The target is a bacterial DUF3703 domain-containing protein: MYLSGEYIWEQGMIKDRRQKFQDEISAYREARSSAIGAGRENGSNNGSKNDNIALAWLHLERAHILGQAYFFEHLHVHWLMLCFAVSLWDFREIGGQVFRLILAPLGNITGRLPMGNNGRSHVSAFAPMEIPDDLRFD

The starting design is a 65-residue minibinder: SKYIKFLIKYAKYAIKFYKYMAKYYKDLADKYGDQDDKNNAINYRTDVKNRKIDVEELEEILAAA

Structure prediction before any mutation:
């Protein structure tokens, strides 16, 4: 028995966690590119640059929530967080992301992966956090 | 294992650094009243708290291994 094309399409869109993960990574890259462009072209436009930096972090945080249970996605997000922190000269985040990158395989192997954790250095690597409603795929 | 012990060591060194920086910025904030220094002190104290939690969890994992 085939499900209708409309039903299959709706279930695919609603439950496609991997696609949402890829979308968040793409949105991060757009926000990062906009942050770099704004800072280069107009030094007095720090508000727009800071908004785009915050947006870039938000998308990486959402990607971490979506991908932390999946070994390669988990490492990918922490690598991107490290690279972004380096581009910003954010030494607190750099040190934290190096720690997180080394820790991540242990988390995936042991299953100690706190749900909703956003991956940032300013939270415990083991702290559960509230999952945004649009990132729930149960 | 050496891997978990390394992570614990890393986090403990990070705690020492964050404690130093938290005190440094707190002393500056107390002396000059700059809100940025006050915020930095709070941020480093939060970093200390979170790395301590991480050490506790890693020590549990090590003990269970």
């Amino acid at each position: 028995m085939y499900l209708s094309g409309e039903y299959i399409w709706e279930q695919g869109m609603i439950k496609d966690r991997r696609q949402k993960f890829q979308d968040e990574i793409s949105a991060y890259r757009e926000a990062r590119s906009s942050a770099i462009g704004a800072g280069r072209e107009n030094g007095s436009n720090n508000g727009s640059k800071n908004d785009n930096i915050a947006l870039a972090w938000l998308h990486l945080e959402r990607a971490h929530i979506l991908g932390q249970a999946y070994f390669f996605e988990h490492l990918h997000v922490h690598w991107l967080m490290l690279c972004f922190a380096v581009s910003l000269w954010d030494f607190r985040e750099i040190g934290g992301q190096v720690f997180r990158l080394i820790l991540a395989p242990l988390g995936n192997i042991t299953g100690r992966l706190p749900m909703g954790n956003n991956g940032r250095s300013h939270v415990s690597a083991f702290a559960p956090m509230e999952i945004p409603d649009d990132l729930r795929f149960d | 294992s050496k891997y978990i012990k390394f992570l614990i060591k890393y986090a403990k060194y990070a705690i020492k650094f964050y404690k130093y920086m938290a005190k440094y910025y707190k002393d500056l904030a107390d002396k000059y009243g700059d809100q940025d220094d006050k915020n930095n002190a709070i941020n480093y104290r939060t970093d200390v708290k979170n790395r301590k939690i991480d050490v506790e969890e890693l020590e549990e994992i090590l003990a269970a291994a």

Two binder helices meet the target. The first lays Y3, I4, F6, L7, Y10 and A11 against a greasy helical surface that includes the target's V98, F99, I102, L103 and L106. The second runs from the target's R92, along its S121 to F126 loop, to its R112. All structures and outcomes here are computed by comparing predicted complexes, and none is measured. Mutations always refer to the binder, and each variant is compared with the current lead, initially the starting design.

## Variant 1: T46I and N50L

Problem: The binder's T46 grazes the target's H122, while N50 hydrogen-bonds to the H122 backbone and rests against V123 and S124. Do T46I and N50L raise, lower or preserve predicted binding?

Solution: They lower it sharply. I46 makes no lasting contact, L50 touches the loop without a hydrogen bond, and the binder's I53 leaves the target's S124. The lost bond is a plausible cause, though the pair cannot establish that.

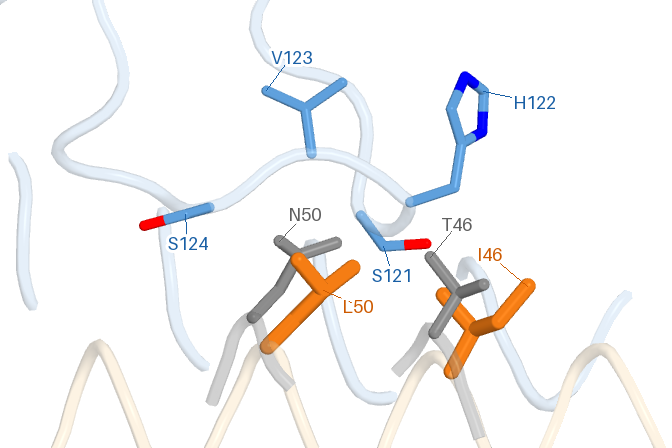
N50L and T46I near the target's S121 to S124, with old side chains gray, new ones orange and target residues blue. Dashes in these pictures mark polar contacts in a single prediction; the text follows the consensus of the predictions, so the two can differ.

## Variant 2: D47Y and E57K

Problem: The binder's D47 and E57 form salt bridges with the target's R92 and R112, respectively, and E57 also touches F126. Classify predicted binding after D47Y and E57K as increased, decreased or unchanged.

Solution: Decreased. Y47 lies against R92, S121 and H122, and K57 keeps only F126. R92 also trades the binder's N43 for a hydrogen bond with N40. The new contacts probably cannot repay two lost salt bridges.

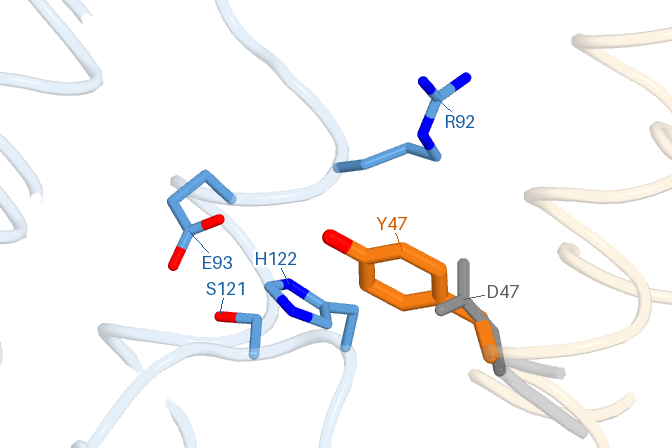
D47Y beside the target's R92, E93, S121 and H122.

## Variant 3: R51F

Problem: The binder's R51 hydrogen-bonds to the target backbone at S121 and V123. Does R51F improve the modelled fit?

Solution: No, predicted binding worsens. F51 reaches the target's F99, but its ring cannot replace those bonds. Holding the loop appears to matter more than added hydrophobic contact.

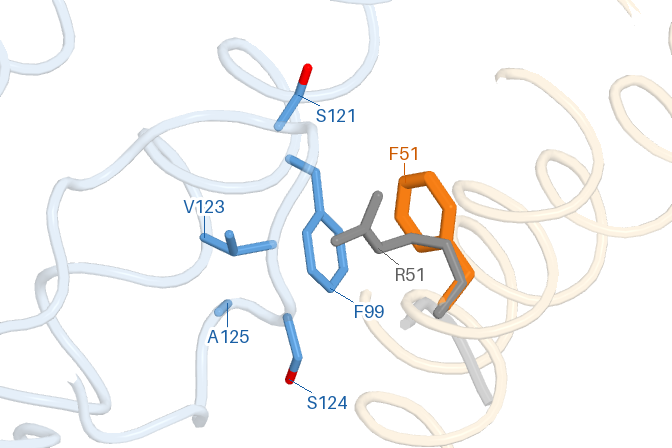
R51F with the target's F99, S121 and V123 to A125.

## Variant 4: R51K and D54A

Problem: A turn beyond the loop-binding R51, the binder's D54 hydrogen-bonds to the target's S124 and the A125 backbone, and touches F99 and F126. Do R51K and D54A raise, lower or preserve predicted binding?

Solution: They lower it greatly. The complex is too uncertain to describe new contacts. Lysine offers fewer hydrogen-bond donors than arginine and alanine's side chain cannot bond at all, so either could loosen the loop.

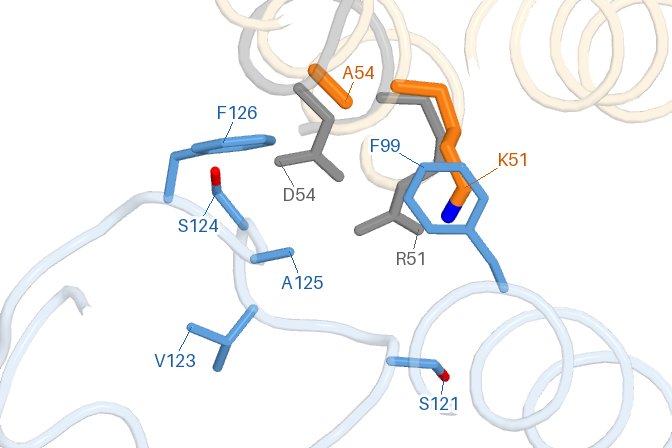
D54A and R51K near the target's F99, S121 and V123 to F126.

## Variant 5: T46I

Problem: This time T46I comes alone, at the position that grazes the target's H122. Is predicted binding increased, decreased or unchanged?

Solution: Essentially unchanged, so the current lead stays. I46 also just brushes H122. This points to N50L as the main liability in variant 1.

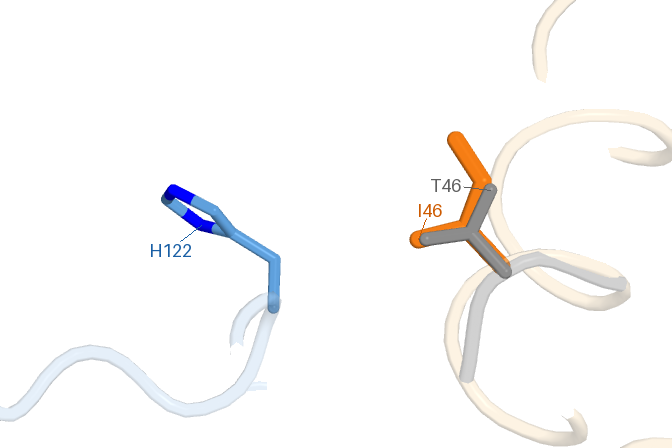
T46I beside the target's H122.

## Variant 6: Y3F and I53V

Problem: The binder's Y3 lies against the target's I102 and L106 and hydrogen-bonds to their backbone, while I53 touches S124. Do Y3F and I53V improve modelled complementarity?

Solution: No, predicted binding is far worse. F3 keeps I102 but loses both hydrogen bonds and the L106 contact, while V53 still meets S124. The visible losses are at position 3, but the smaller valine may contribute.

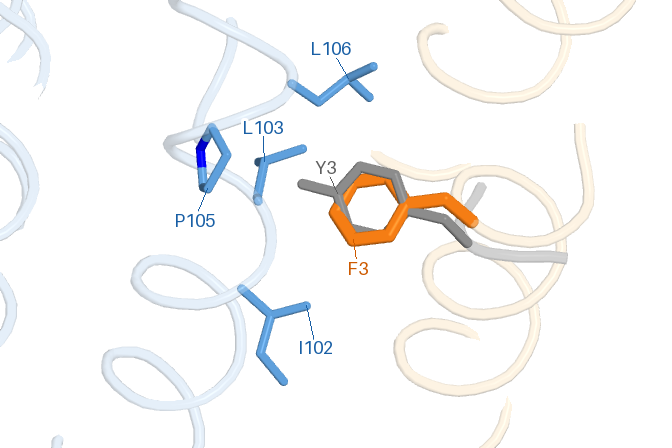
Y3F with the target's I102, L103, P105 and L106.

## Variant 7: N43E and N50Y

Problem: The binder's N43 touches the target's R92 and makes a backbone hydrogen bond with it, while N50 bonds to the H122 backbone. Do N43E and N50Y raise, lower or preserve predicted binding?

Solution: They lower it. E43 keeps the backbone bond and adds a salt bridge to R92. Y50, like leucine earlier, touches H122 through S124 without a hydrogen bond, making it the likelier cause.

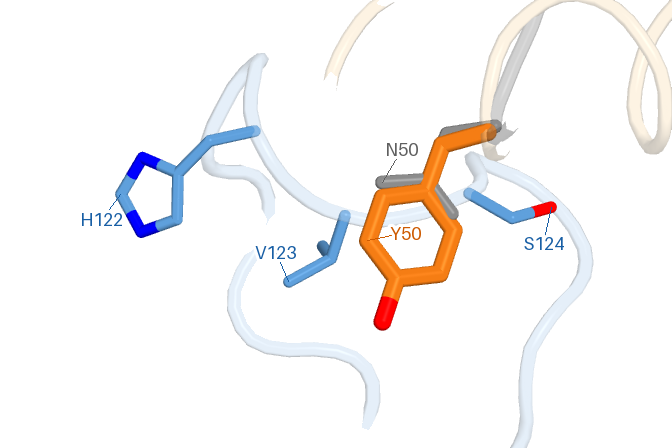
N50Y against the target's H122, V123 and S124.

## Variant 8: Y10F

Problem: The binder's Y10 rests on the target's V98 and F99 and hydrogen-bonds to the G95 backbone. Classify the predicted effect of Y10F on binding.

Solution: Decreased. F10 keeps both hydrophobic contacts but loses the bond. Only a hydroxyl is removed, suggesting that it helps anchor the ring.

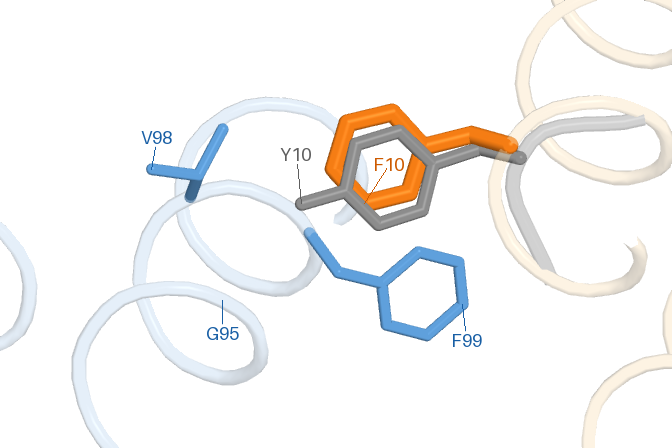
Y10F beside the target's G95, V98 and F99.

## Variant 9: D54N and E57Q

Problem: The binder's D54 bonds to the target's S124 and A125, and E57 pairs with R112. Do D54N and E57Q improve the modelled interface?

Solution: No, predicted binding falls steeply, and the binder cannot be placed reliably. Both amides roughly preserve shape while removing negative charge, so at least one of these acids seems important.

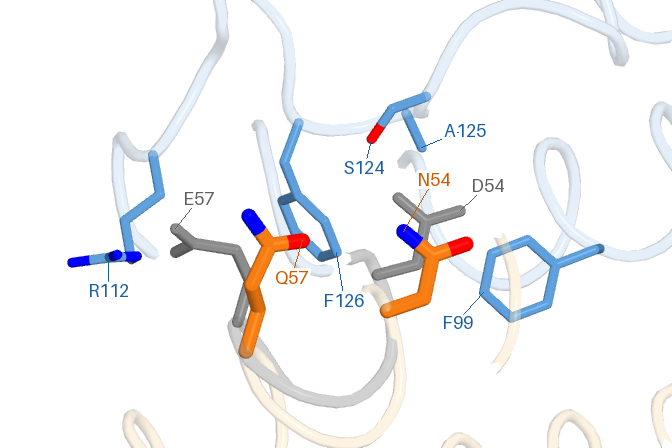
D54N and E57Q near the target's F99, R112 and S124 to F126.

## Variant 10: Y3M and I61M

Problem: The binder's Y3 touches and hydrogen-bonds to the target's I102 and L106, while I61 meets R112 and F126. Do Y3M and I61M raise, lower or preserve predicted binding?

Solution: They roughly preserve it, and neither is kept. Each methionine touches the same residues as its predecessor, although M3 makes no hydrogen bonds. Since F3 lost L106 and M3 retains it, that contact may matter more than the hydroxyl, though both variants carry a second mutation.

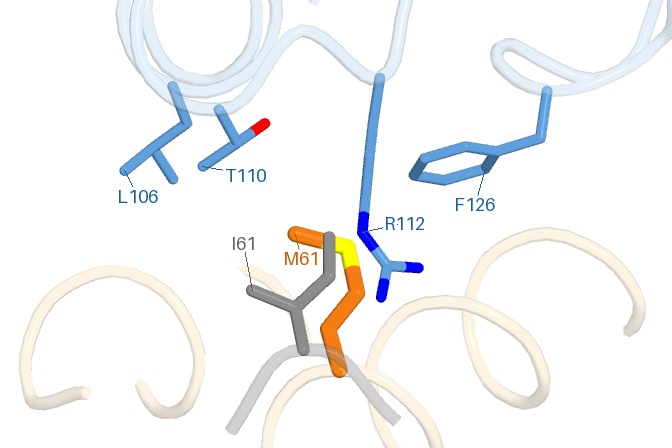
I61M with the target's L106, T110, R112 and F126.

## Variant 11: K5E and N43D

Problem: The binder's K5 has no lasting target contact, and N43 meets the target's R92. After K5E and N43D, is predicted binding increased, decreased or unchanged?

Solution: Increased, and this variant becomes the current lead. E5 stays clear of the target, while D43 replaces the old contacts with a salt bridge to R92. That pairing is a plausible reason, but K5E also shifts the binder's charge and may share the credit.

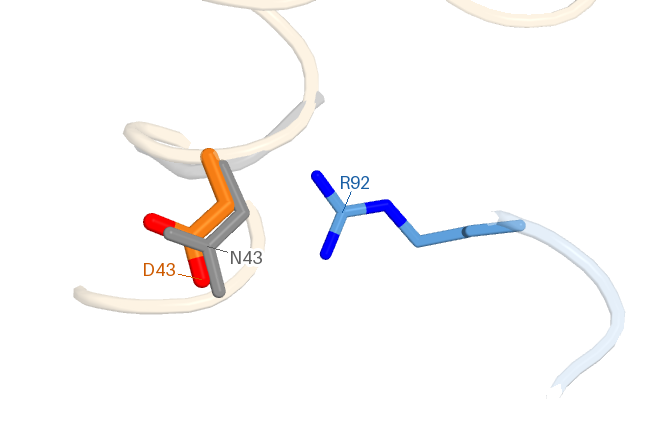
N43D beside the target's R92.

## Variant 12: N39D

Problem: The binder's N39, on the second helix, makes no persistent target contact. Does N39D improve modelled complementarity?

Solution: No, predicted binding is about the same, and the mutation is dropped. D39 finds no partner either, so extra negative charge here seems to offer little.

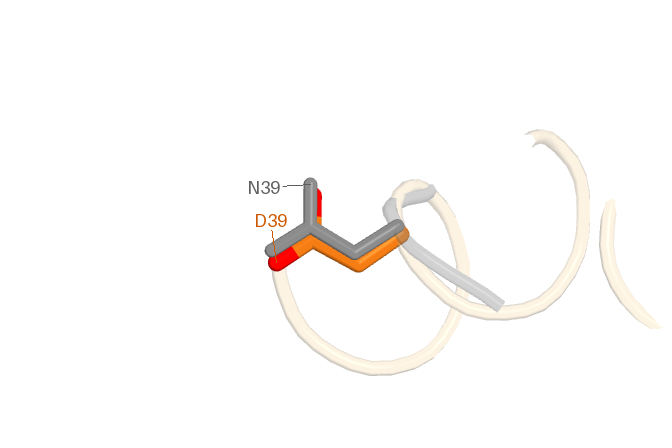
N39D, with no target residue near enough to draw.

## Variant 13: Y10W

Problem: Consider Y10W, which enlarges the ring that covers the target's V98 and F99 and bonds to G95. Does it raise, lower or preserve predicted binding?

Solution: It lowers it greatly. W10 adds the target's I102 but loses the G95 bond. The binder's Y3 also slips off I102, and L58 off F99, suggesting that the bulk disturbs neighbouring contacts.

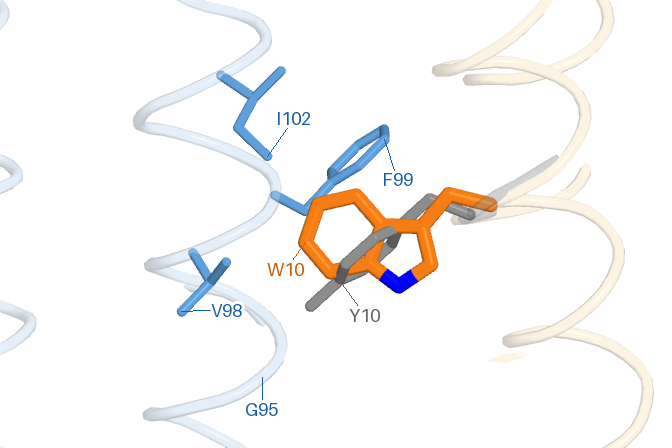
Y10W with the target's G95, V98, F99 and I102.

## Variant 14: K9R

Problem: The binder's K9, on the first helix, has no regular target partner. Classify the predicted effect of K9R on binding.

Solution: About unchanged, so the current lead stands. R9 keeps the positive charge and stays off the interface, which probably explains the indifference.

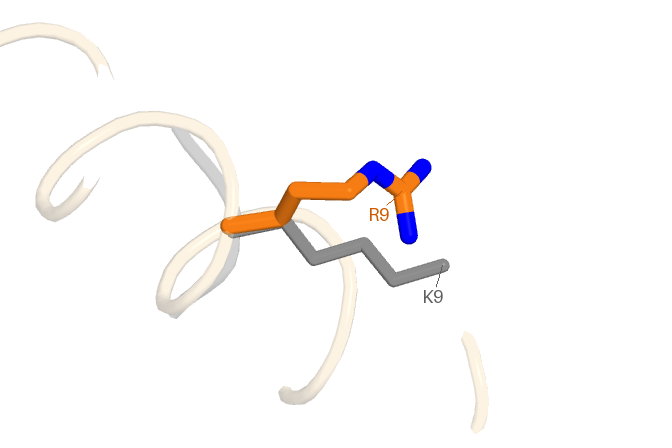
K9R, with no target residue close enough to show.

## Variant 15: Y10F and D43F

Problem: The binder's Y10 bonds to the target's G95, and D43 pairs with R92. Do Y10F and D43F improve the modelled fit?

Solution: No, predicted binding is much worse. F10 keeps V98 and F99 without the hydrogen bond, and F43 leans on R92 without a salt bridge. Y10F alone cost less on the earlier lead, so losing the acid probably adds to the damage.

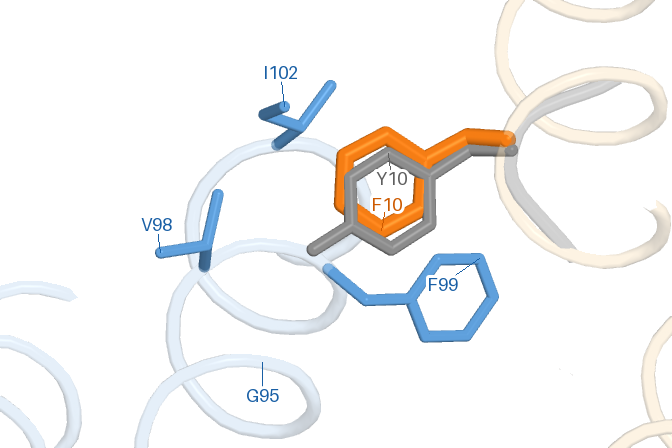
Y10F near the target's G95, V98, F99 and I102.

## Variant 16: K2P

Problem: The binder's K2, at the start of the first helix, makes no sustained target contact. Does K2P raise, lower or preserve predicted binding?

Solution: It raises it, giving a new current lead. P2 also stays off the target, so contacts do not explain the gain. Proline often suits a helix's first turn and may steady this one.

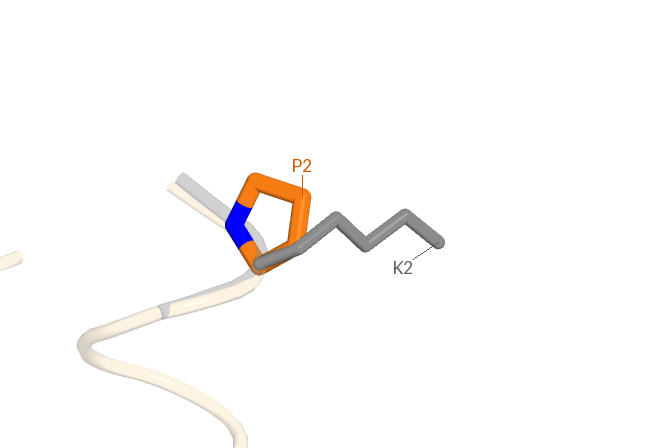
K2P, with no target residue within drawing range.

## What this target wants

The best design carries K2P, K5E and N43D, and its confidently modelled complex is predicted to bind far better than the start: SPYIEFLIKYAKYAIKFYKYMAKYYKDLADKYGDQDDKNNAIDYRTDVKNRKIDVEELEEILAAA

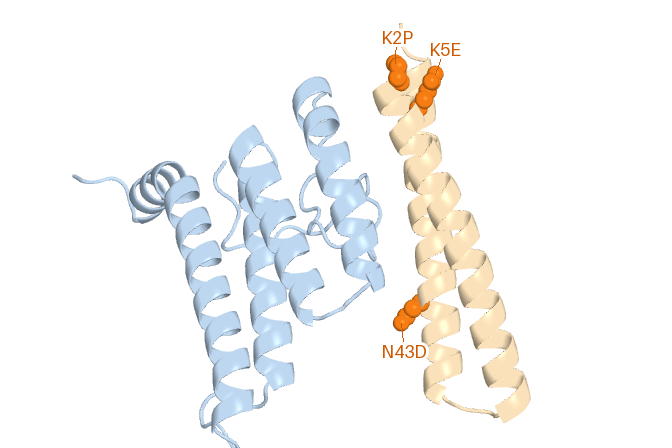
The final complex, with the target pale blue, the binder pale orange and side chains that differ from the start as orange spheres.

On the binder's first helix, the predictions favor hydrophobic side chains covering the target's F99, I102 and L106. Position 10 prefers tyrosine, which bonds to G95, over phenylalanine or tryptophan. Methionines at 3 and 61 are tolerated together.

On the second helix, they favor N50, R51 and D54, which hydrogen-bond to the target's loop, and acids at 47 and 57 facing R92 and R112, although several were tested only in pairs. The binder's L58, E60 and I61 complete the surface, untested individually. D43 and the off-interface P2 and E5 are worth keeping, though D43's salt bridge is not a steady contact in the final model.

The predictions discourage trading the loop's hydrogen bonds for hydrophobic bulk, stripping interface acids of their charge, and crowding position 10.